A protein surface that mixes oily side chains with charged ones poses a double problem: a binder must shield the nonpolar groups from water without burying polar groups that then lack a partner. The target here, a DUF4258 domain-containing protein from the DPANN group of archaea, presents such a surface across a helix, strands and loops. The binder is a nanobody. All structures and binding outcomes below are computed, and none is measured.

Target sequence: MRIIITNHANERMRLYNISKAQVFEAINTPDNVILGHSGRKIAQKRINSHILRIIIEERYGITKVITVYKAGSDRYEV

Starting nanobody: EVQLVESGGGLVQPGGSLTLSCAASGSISSLSNMAWYRQAPGKKRELVAGIWSDGMAVYADSVKGRFTISRDNAKNSVYLQMNSLRAEDTAVYYCAVRQVGRLGRGHWGQGTLVTVSS

Folding the sequences together gives this model.
Amino acid sequence: MRIIITNHANERMRLYNISKAQVFEAINTPDNVILGHSGRKIAQKRINSHILRIIIEERYGITKVITVYKAGSDRYEV
Amino acid sequence: EVQLVESGGGLVQPGGSLTLSCAASGSISSLSNMAWYRQAPGKKRELVAGIWSDGMAVYADSVKGRFTISRDNAKNSVYLQMNSLRAEDTAVYYCAVRQVGRLGRGHWGQGTLVTVSS
Repeated sequence: MRIIITNHANERMRLYNISKAQVFEAINTPDNVILGHSGRKIAQKRINSHILRIIIEERYGITKVITVYKAGSDRYEV
Repeated sequence: EVQLVESGGGLVQPGGSLTLSCAASGSISSLSNMAWYRQAPGKKRELVAGIWSDGMAVYADSVKGRFTISRDNAKNSVYLQMNSLRAEDTAVYYCAVRQVGRLGRGHWGQGTLVTVSS
């Protein structure tokens, strides 16, 4: 299994001050997983007053992090 | 389905070192994320270090420069080299693994106690 973090996701991580460790934790031990279309999934992990949302694709032995962002925890209660 | 065997915990003085080992076996068909977590009394379980199948590692800020995670994909094993140990590193350490395509399905070991005390 390989991990690819897209340039877009890296830019979003910088913008929202999201560390690589936080992304790893959300993927490794999410609080919740939402199934999307076309093989995409959303991993959610609570971080203080926010929920970290990670959009990923897992295909052909690759986990690709498409984008990340933070949202208010009261909106996405896990 | 998946069995995790942790080892290497024990009592050590401040400034000392320990190496934790975890071997995964059973129905693991492909490598995924492997990690070490810890839980101190009265605290939530926290990520200590994680490693992707390609060897990219991440660390909690509290352990950067002191701990090193590594993996041996042929043995389905993950290791944590802990150097310059401090009293605040005292915790039960847990191995965790995730299989490819199994987001949200993690497997945890039983834990190994690390005590840092003079």

Residues are numbered sequentially along each chain, not by an antibody scheme, and every mutation is in the binder. The starting design, which has no reliably modelled placement on the target, is the first running best.

Trial 1 changes G to F at position 50, in CDR2, and is predicted to be deleterious. An aromatic ring demands space that glycine does not, but neither design docks convincingly, so no contact explains the result.

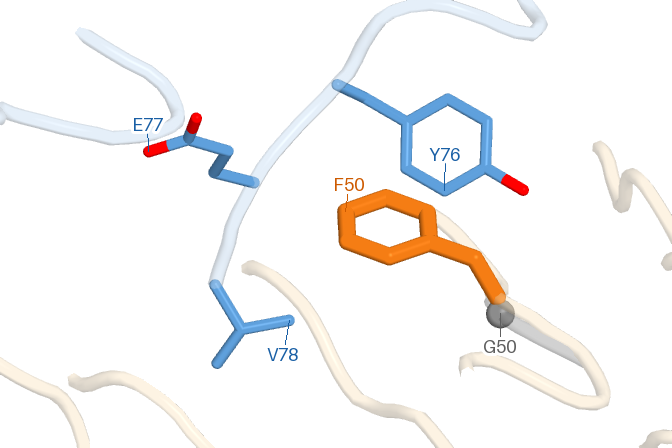
G to F at position 50, with the old binder laid onto the new pose: the old residue is gray, the new one orange, and target Y76, E77 and V78 blue. These views use one predicted model apiece and draw its polar contacts as dashes; a bond that most other predictions lack is treated as absent in the text.

Trial 2 combines L to N at position 31, in CDR1, with R to K at position 98, in CDR3, and the pair is predicted to be deleterious. One mutation makes a nonpolar side chain polar, and the other keeps a positive charge with less hydrogen-bonding capacity. The interface remains undefined, and their effects cannot be separated.

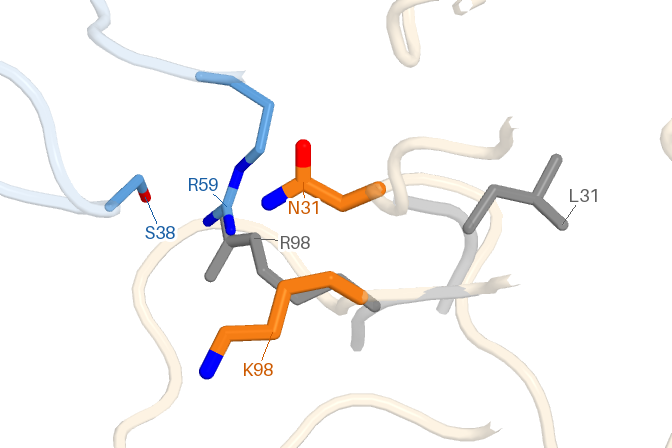
L to N at position 31 and R to K at position 98, with target S38 and R59.

In trial 3, G to Y at position 50 is predicted to be deleterious. Again there are no dependable contacts, but the agreement between tyrosine and phenylalanine suggests that bulk is unwelcome here.

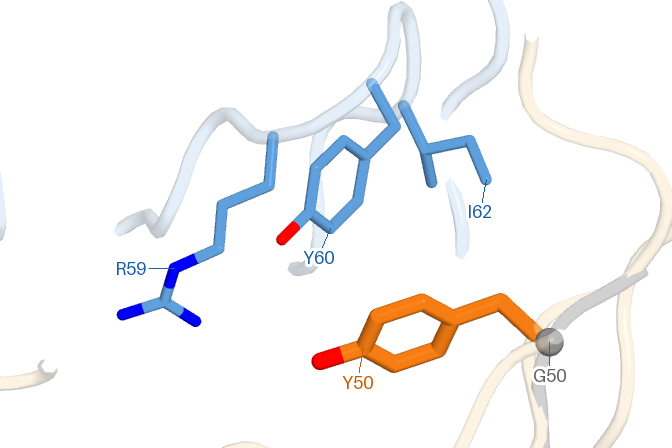
G to Y at position 50, with target R59, Y60 and I62.

Trial 4 changes R to Y at position 98 and L to I at position 103, both in CDR3, with a neutral predicted effect. Removing a charge and reshaping an aliphatic side chain leaves the placement uncertain. The start remains the running best.

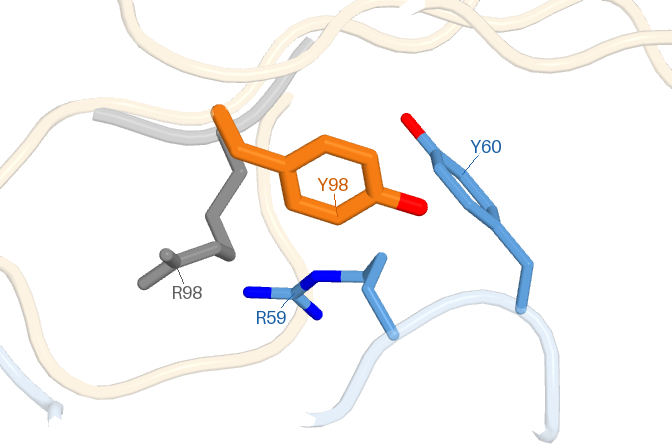
R to Y at position 98, with target R59 and Y60.

Trial 5, V to I at position 58 in CDR2, is predicted to be deleterious. The side chain grows by only a methylene group, and no trustworthy interface shows why that matters.

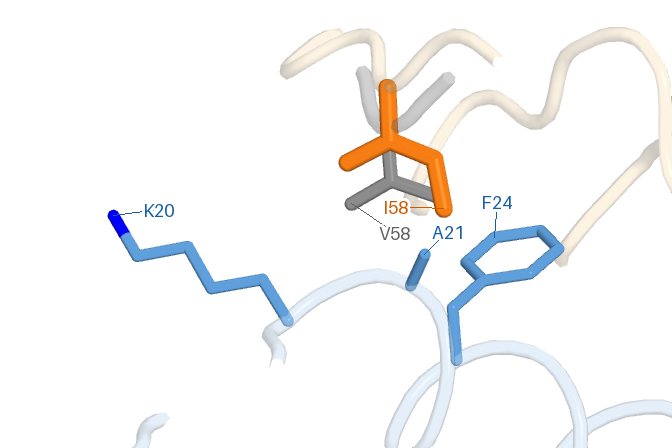
V to I at position 58, with target K20, A21 and F24.

Trial 6 pairs N to Y at position 33 with A to I at position 35, and the predicted effect is deleterious. Both CDR1 side chains become larger. Crowding is possible, but without a settled complex it cannot be traced to either.

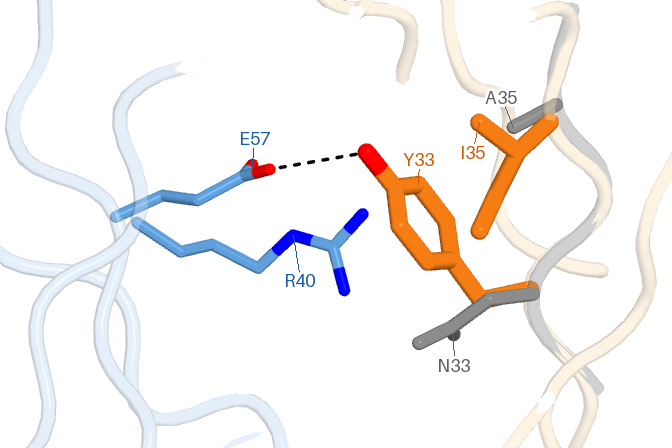
N to Y at position 33 and A to I at position 35, with target R40 and E57.

In trial 7, I to M at position 51 is predicted to be deleterious. This CDR2 position usually faces into a nanobody's fold, so flexible methionine may support the loop less well than branched isoleucine. No target contacts are available to explain it.

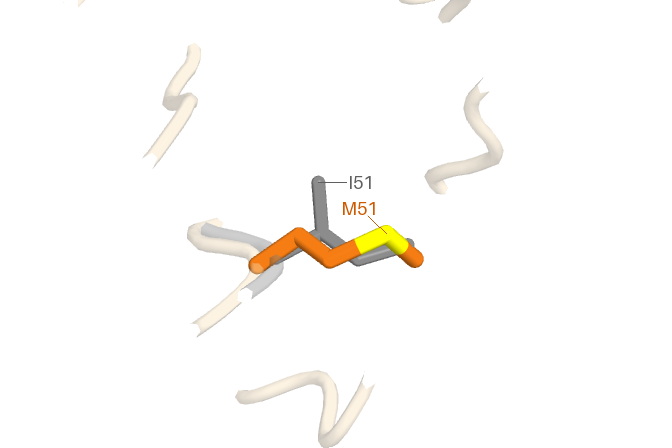
I to M at position 51, with no target residue near enough to draw.

Trial 8 changes W to F at position 52, in CDR2, and R to K at position 98, a combination predicted to be deleterious. Although conservative, the mutations give up aromatic area and hydrogen-bond donors. The docking is still unresolved, and neither can be singled out.

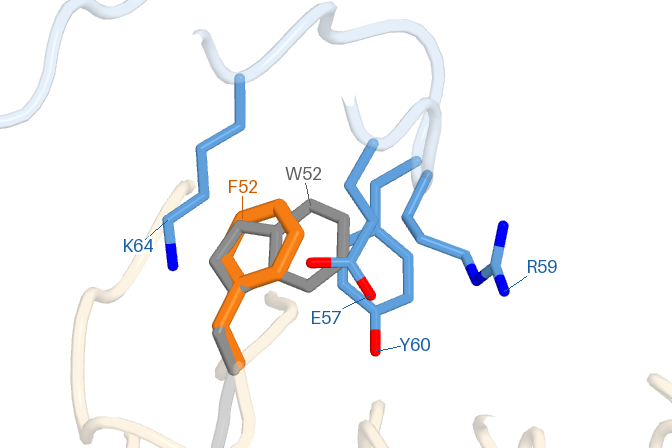
W to F at position 52, with target E57, R59, Y60 and K64.

Trial 9 joins A to Q at position 35 with G to W at position 104, in CDR3, and is predicted to be deleterious. Small residues give way to much larger ones, with no credible interface to reveal the cause.

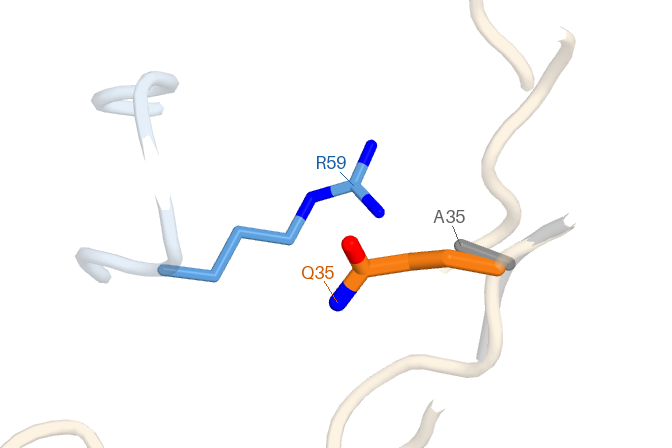
A to Q at position 35, with target R59.

Trial 10, S to G at position 53 in CDR2, is predicted to be beneficial. The binder now takes a defined position, in which the backbone of its G53 hydrogen-bonds to the backbone of target M1. Glycine allows backbone angles that are costly for serine, which may let the loop turn toward the target's amino terminus. This variant becomes the running best.

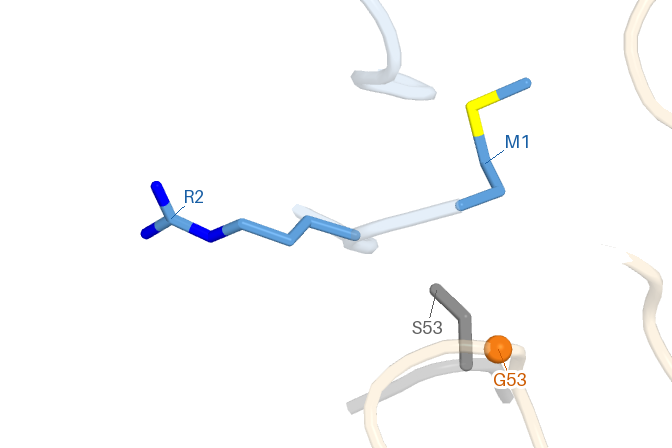
S to G at position 53, with target M1 and R2.

Trial 11 changes L to N at position 31 and is predicted to be strongly beneficial. Binder L31 shares a backbone hydrogen bond with target M1, whereas N31 only grazes target G61, and the bond from binder G53 to M1 also disappears. In exchange, framework residue Y37 of the binder settles against target E25, while binder V100 meets target E58 and the backbone of binder G101 hydrogen-bonds to it.

The asparagine's own contact hardly explains so large a gain, which may come from a reseating of the binder. The same mutation appears in trial 2, but with lysine at 98 and serine at 53, and either could account for the difference. N31 is carried forward with G53.

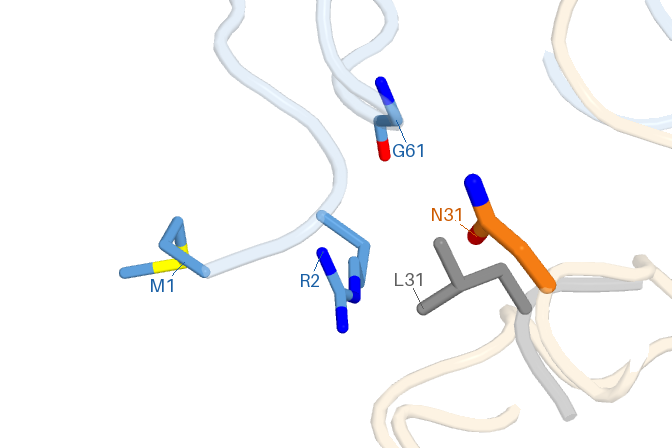
L to N at position 31, with target M1, R2 and G61.

In trial 12, V to G at position 100 and R to I at position 102 are together predicted to be beneficial. Within CDR3, V100 lies against target E58 and G61, while G100 keeps no steady contact. Conversely, R102 only brushes target E58, while I102 nestles among target I27, V33, K41, I56 and E58 and hydrogen-bonds to E58 through its backbone. Isoleucine plausibly suits this patch of aliphatic residues, to which lysine and glutamate can add their hydrocarbon stems.

Elsewhere, binder S30, N33 and G53 gain hydrogen bonds to the backbone of target M1. Binder R98 loses its salt bridge with target E58 and hydrogen bonds to target N28 and the I27 backbone. Neither mutation is tested alone, so the credit belongs to the pair, and both enter the running best.

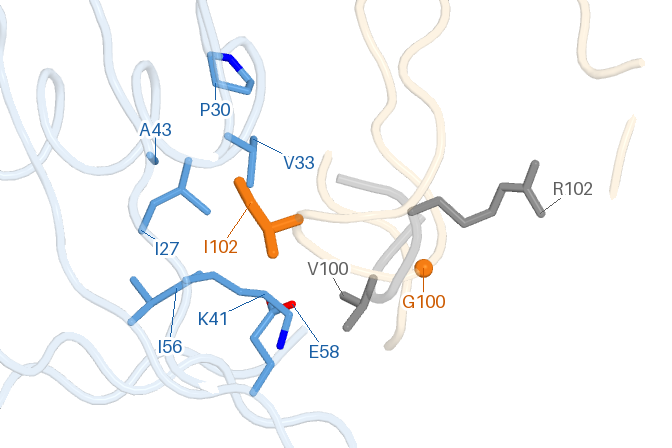
V to G at position 100 and R to I at position 102, with target I27, V33, K41, I56 and E58.

Trial 13, N to D at position 33, is predicted to be strongly deleterious. Binder N33 rests against target F24 and N28 and hydrogen-bonds to N28 and the backbone of target M1. With aspartate, the complex is no longer reliably defined. The two side chains are nearly the same size, so the likely cause is chemical: a carboxylate cannot donate hydrogen bonds as the amide does, and its charge is costly to bury.

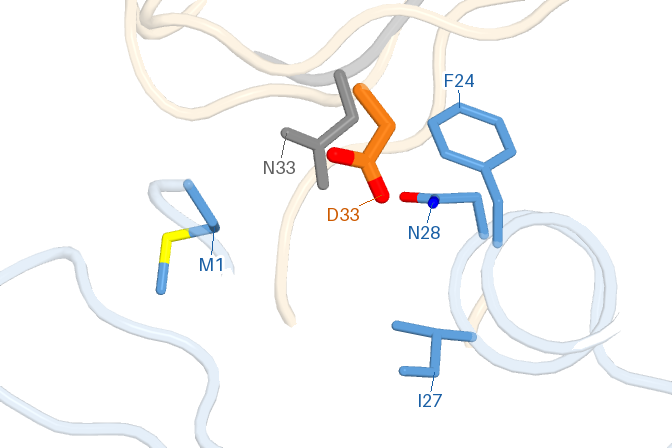
N to D at position 33, with target M1, F24, I27 and N28.

Trial 14 combines A to E at position 35 with G to I at position 50, for a strongly deleterious predicted effect. In the running best, A35 lies against target F24 and G50 just reaches the same ring. The variant has no dependable placement. Charge or bulk beside that ring may be responsible, though the two mutations cannot be told apart here.

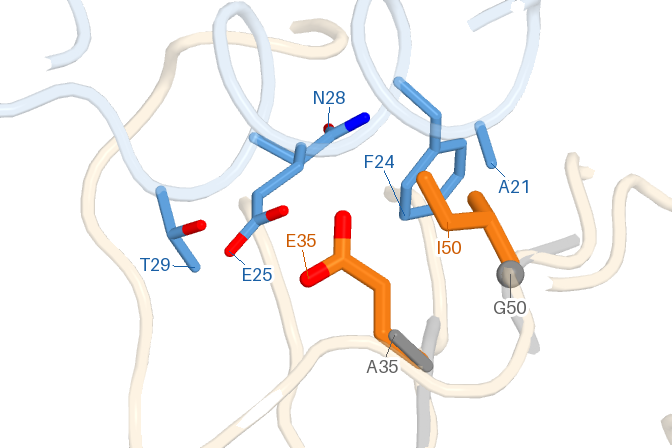
A to E at position 35 and G to I at position 50, with target A21, F24, E25, N28 and T29.

Trial 15 changes G to F at position 50 alone and is predicted to be strongly deleterious. The glancing contact of binder G50 with target F24 gives way to an unresolved complex. Every variant that enlarges position 50 fares worse, suggesting that glycine serves by leaving room for the target's ring.

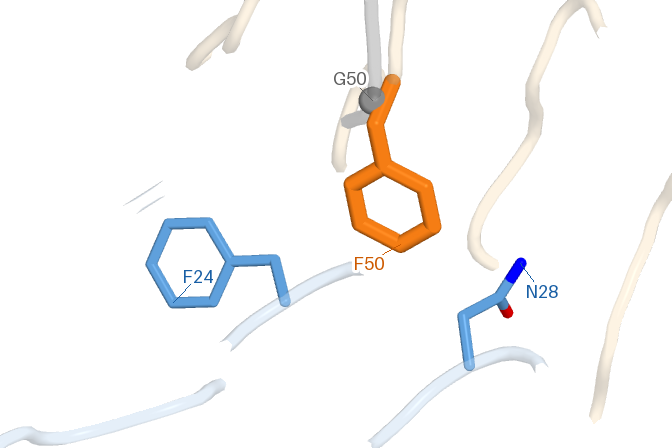
G to F at position 50, with target F24 and N28.

In trial 16, G to E at position 101 in CDR3 is predicted to be deleterious. Binder G101 makes only light contact with target M1 and E58. E101 forms a salt bridge with target K41, but also presses against the like-charged E58. Binder L103 gains contact with target V33, and a backbone bond to target M1 passes from binder S30 to N31. Repulsion, perhaps with lost loop flexibility, appears to outweigh the added contacts, and G101 stays.

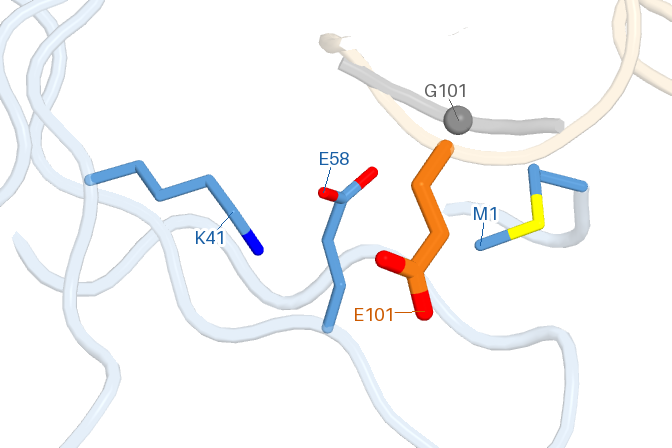
G to E at position 101, with target M1, K41 and E58.

Trial 17, I to S at position 102, is predicted to be strongly deleterious. Binder I102 touches target I27, V33, K41, I56 and E58, whereas the serine variant finds no convincing fit. Serine could in principle make the same backbone hydrogen bond, so the missing nonpolar side chain is the likelier cause.

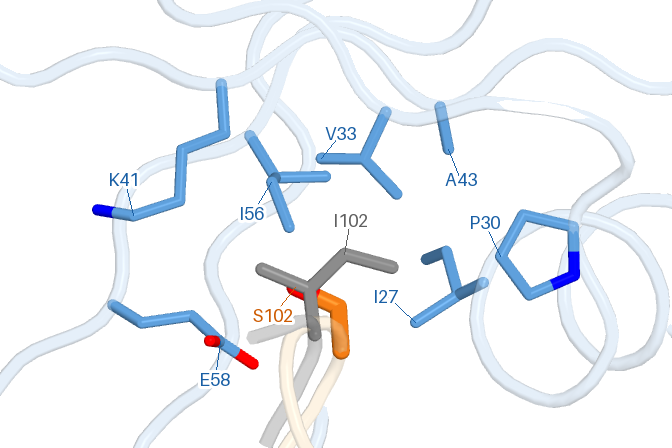
I to S at position 102, with target I27, V33, K41, I56 and E58.

The best design overall is that of trial 12, which is predicted to bind far better than the start. It carries L to N at position 31, S to G at position 53, V to G at position 100 and R to I at position 102.

Final nanobody: EVQLVESGGGLVQPGGSLTLSCAASGSISSNSNMAWYRQAPGKKRELVAGIWGDGMAVYADSVKGRFTISRDNAKNSVYLQMNSLRAEDTAVYYCAVRQGGILGRGHWGQGTLVTVSS

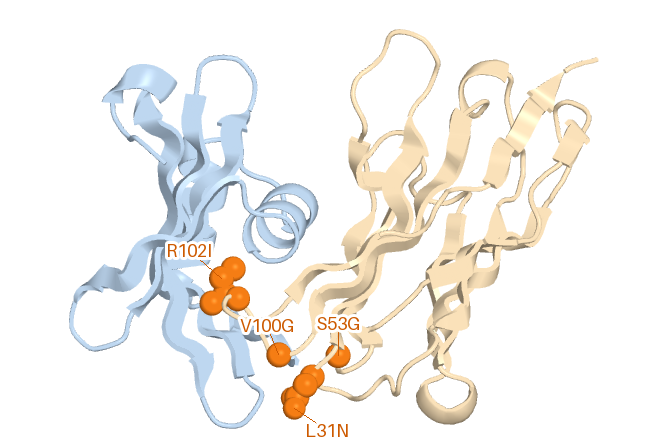
The final complex, with the target pale blue, the binder pale orange and the side chains that differ from the start as orange spheres.

The predictions favor a binder that covers the target's nonpolar patches with side chains of fitting size. Binder position 102 wants an aliphatic residue such as isoleucine against target I27, V33 and I56, with binder L103 alongside on target L35 and K41. Around target F24, the small binder residues A35 and G50 appear to leave room while L47, W52 and V58 supply contact surface. Binder W52 and M56 also cover target I3.

For the polar contacts, the predictions favor a neutral amide at binder position 33, asparagine at 31 and glycine at 53, with the backbones of S30 and G53 bonding to target M1. Binder R98 engages target N28, and the binder's framework residues Y37 and W108 meet target T29. The changes to avoid are bulk at binder position 50, a negative charge at 33 or 101, a small polar residue at 102 and, less certainly because it is never varied alone, a larger side chain at 35.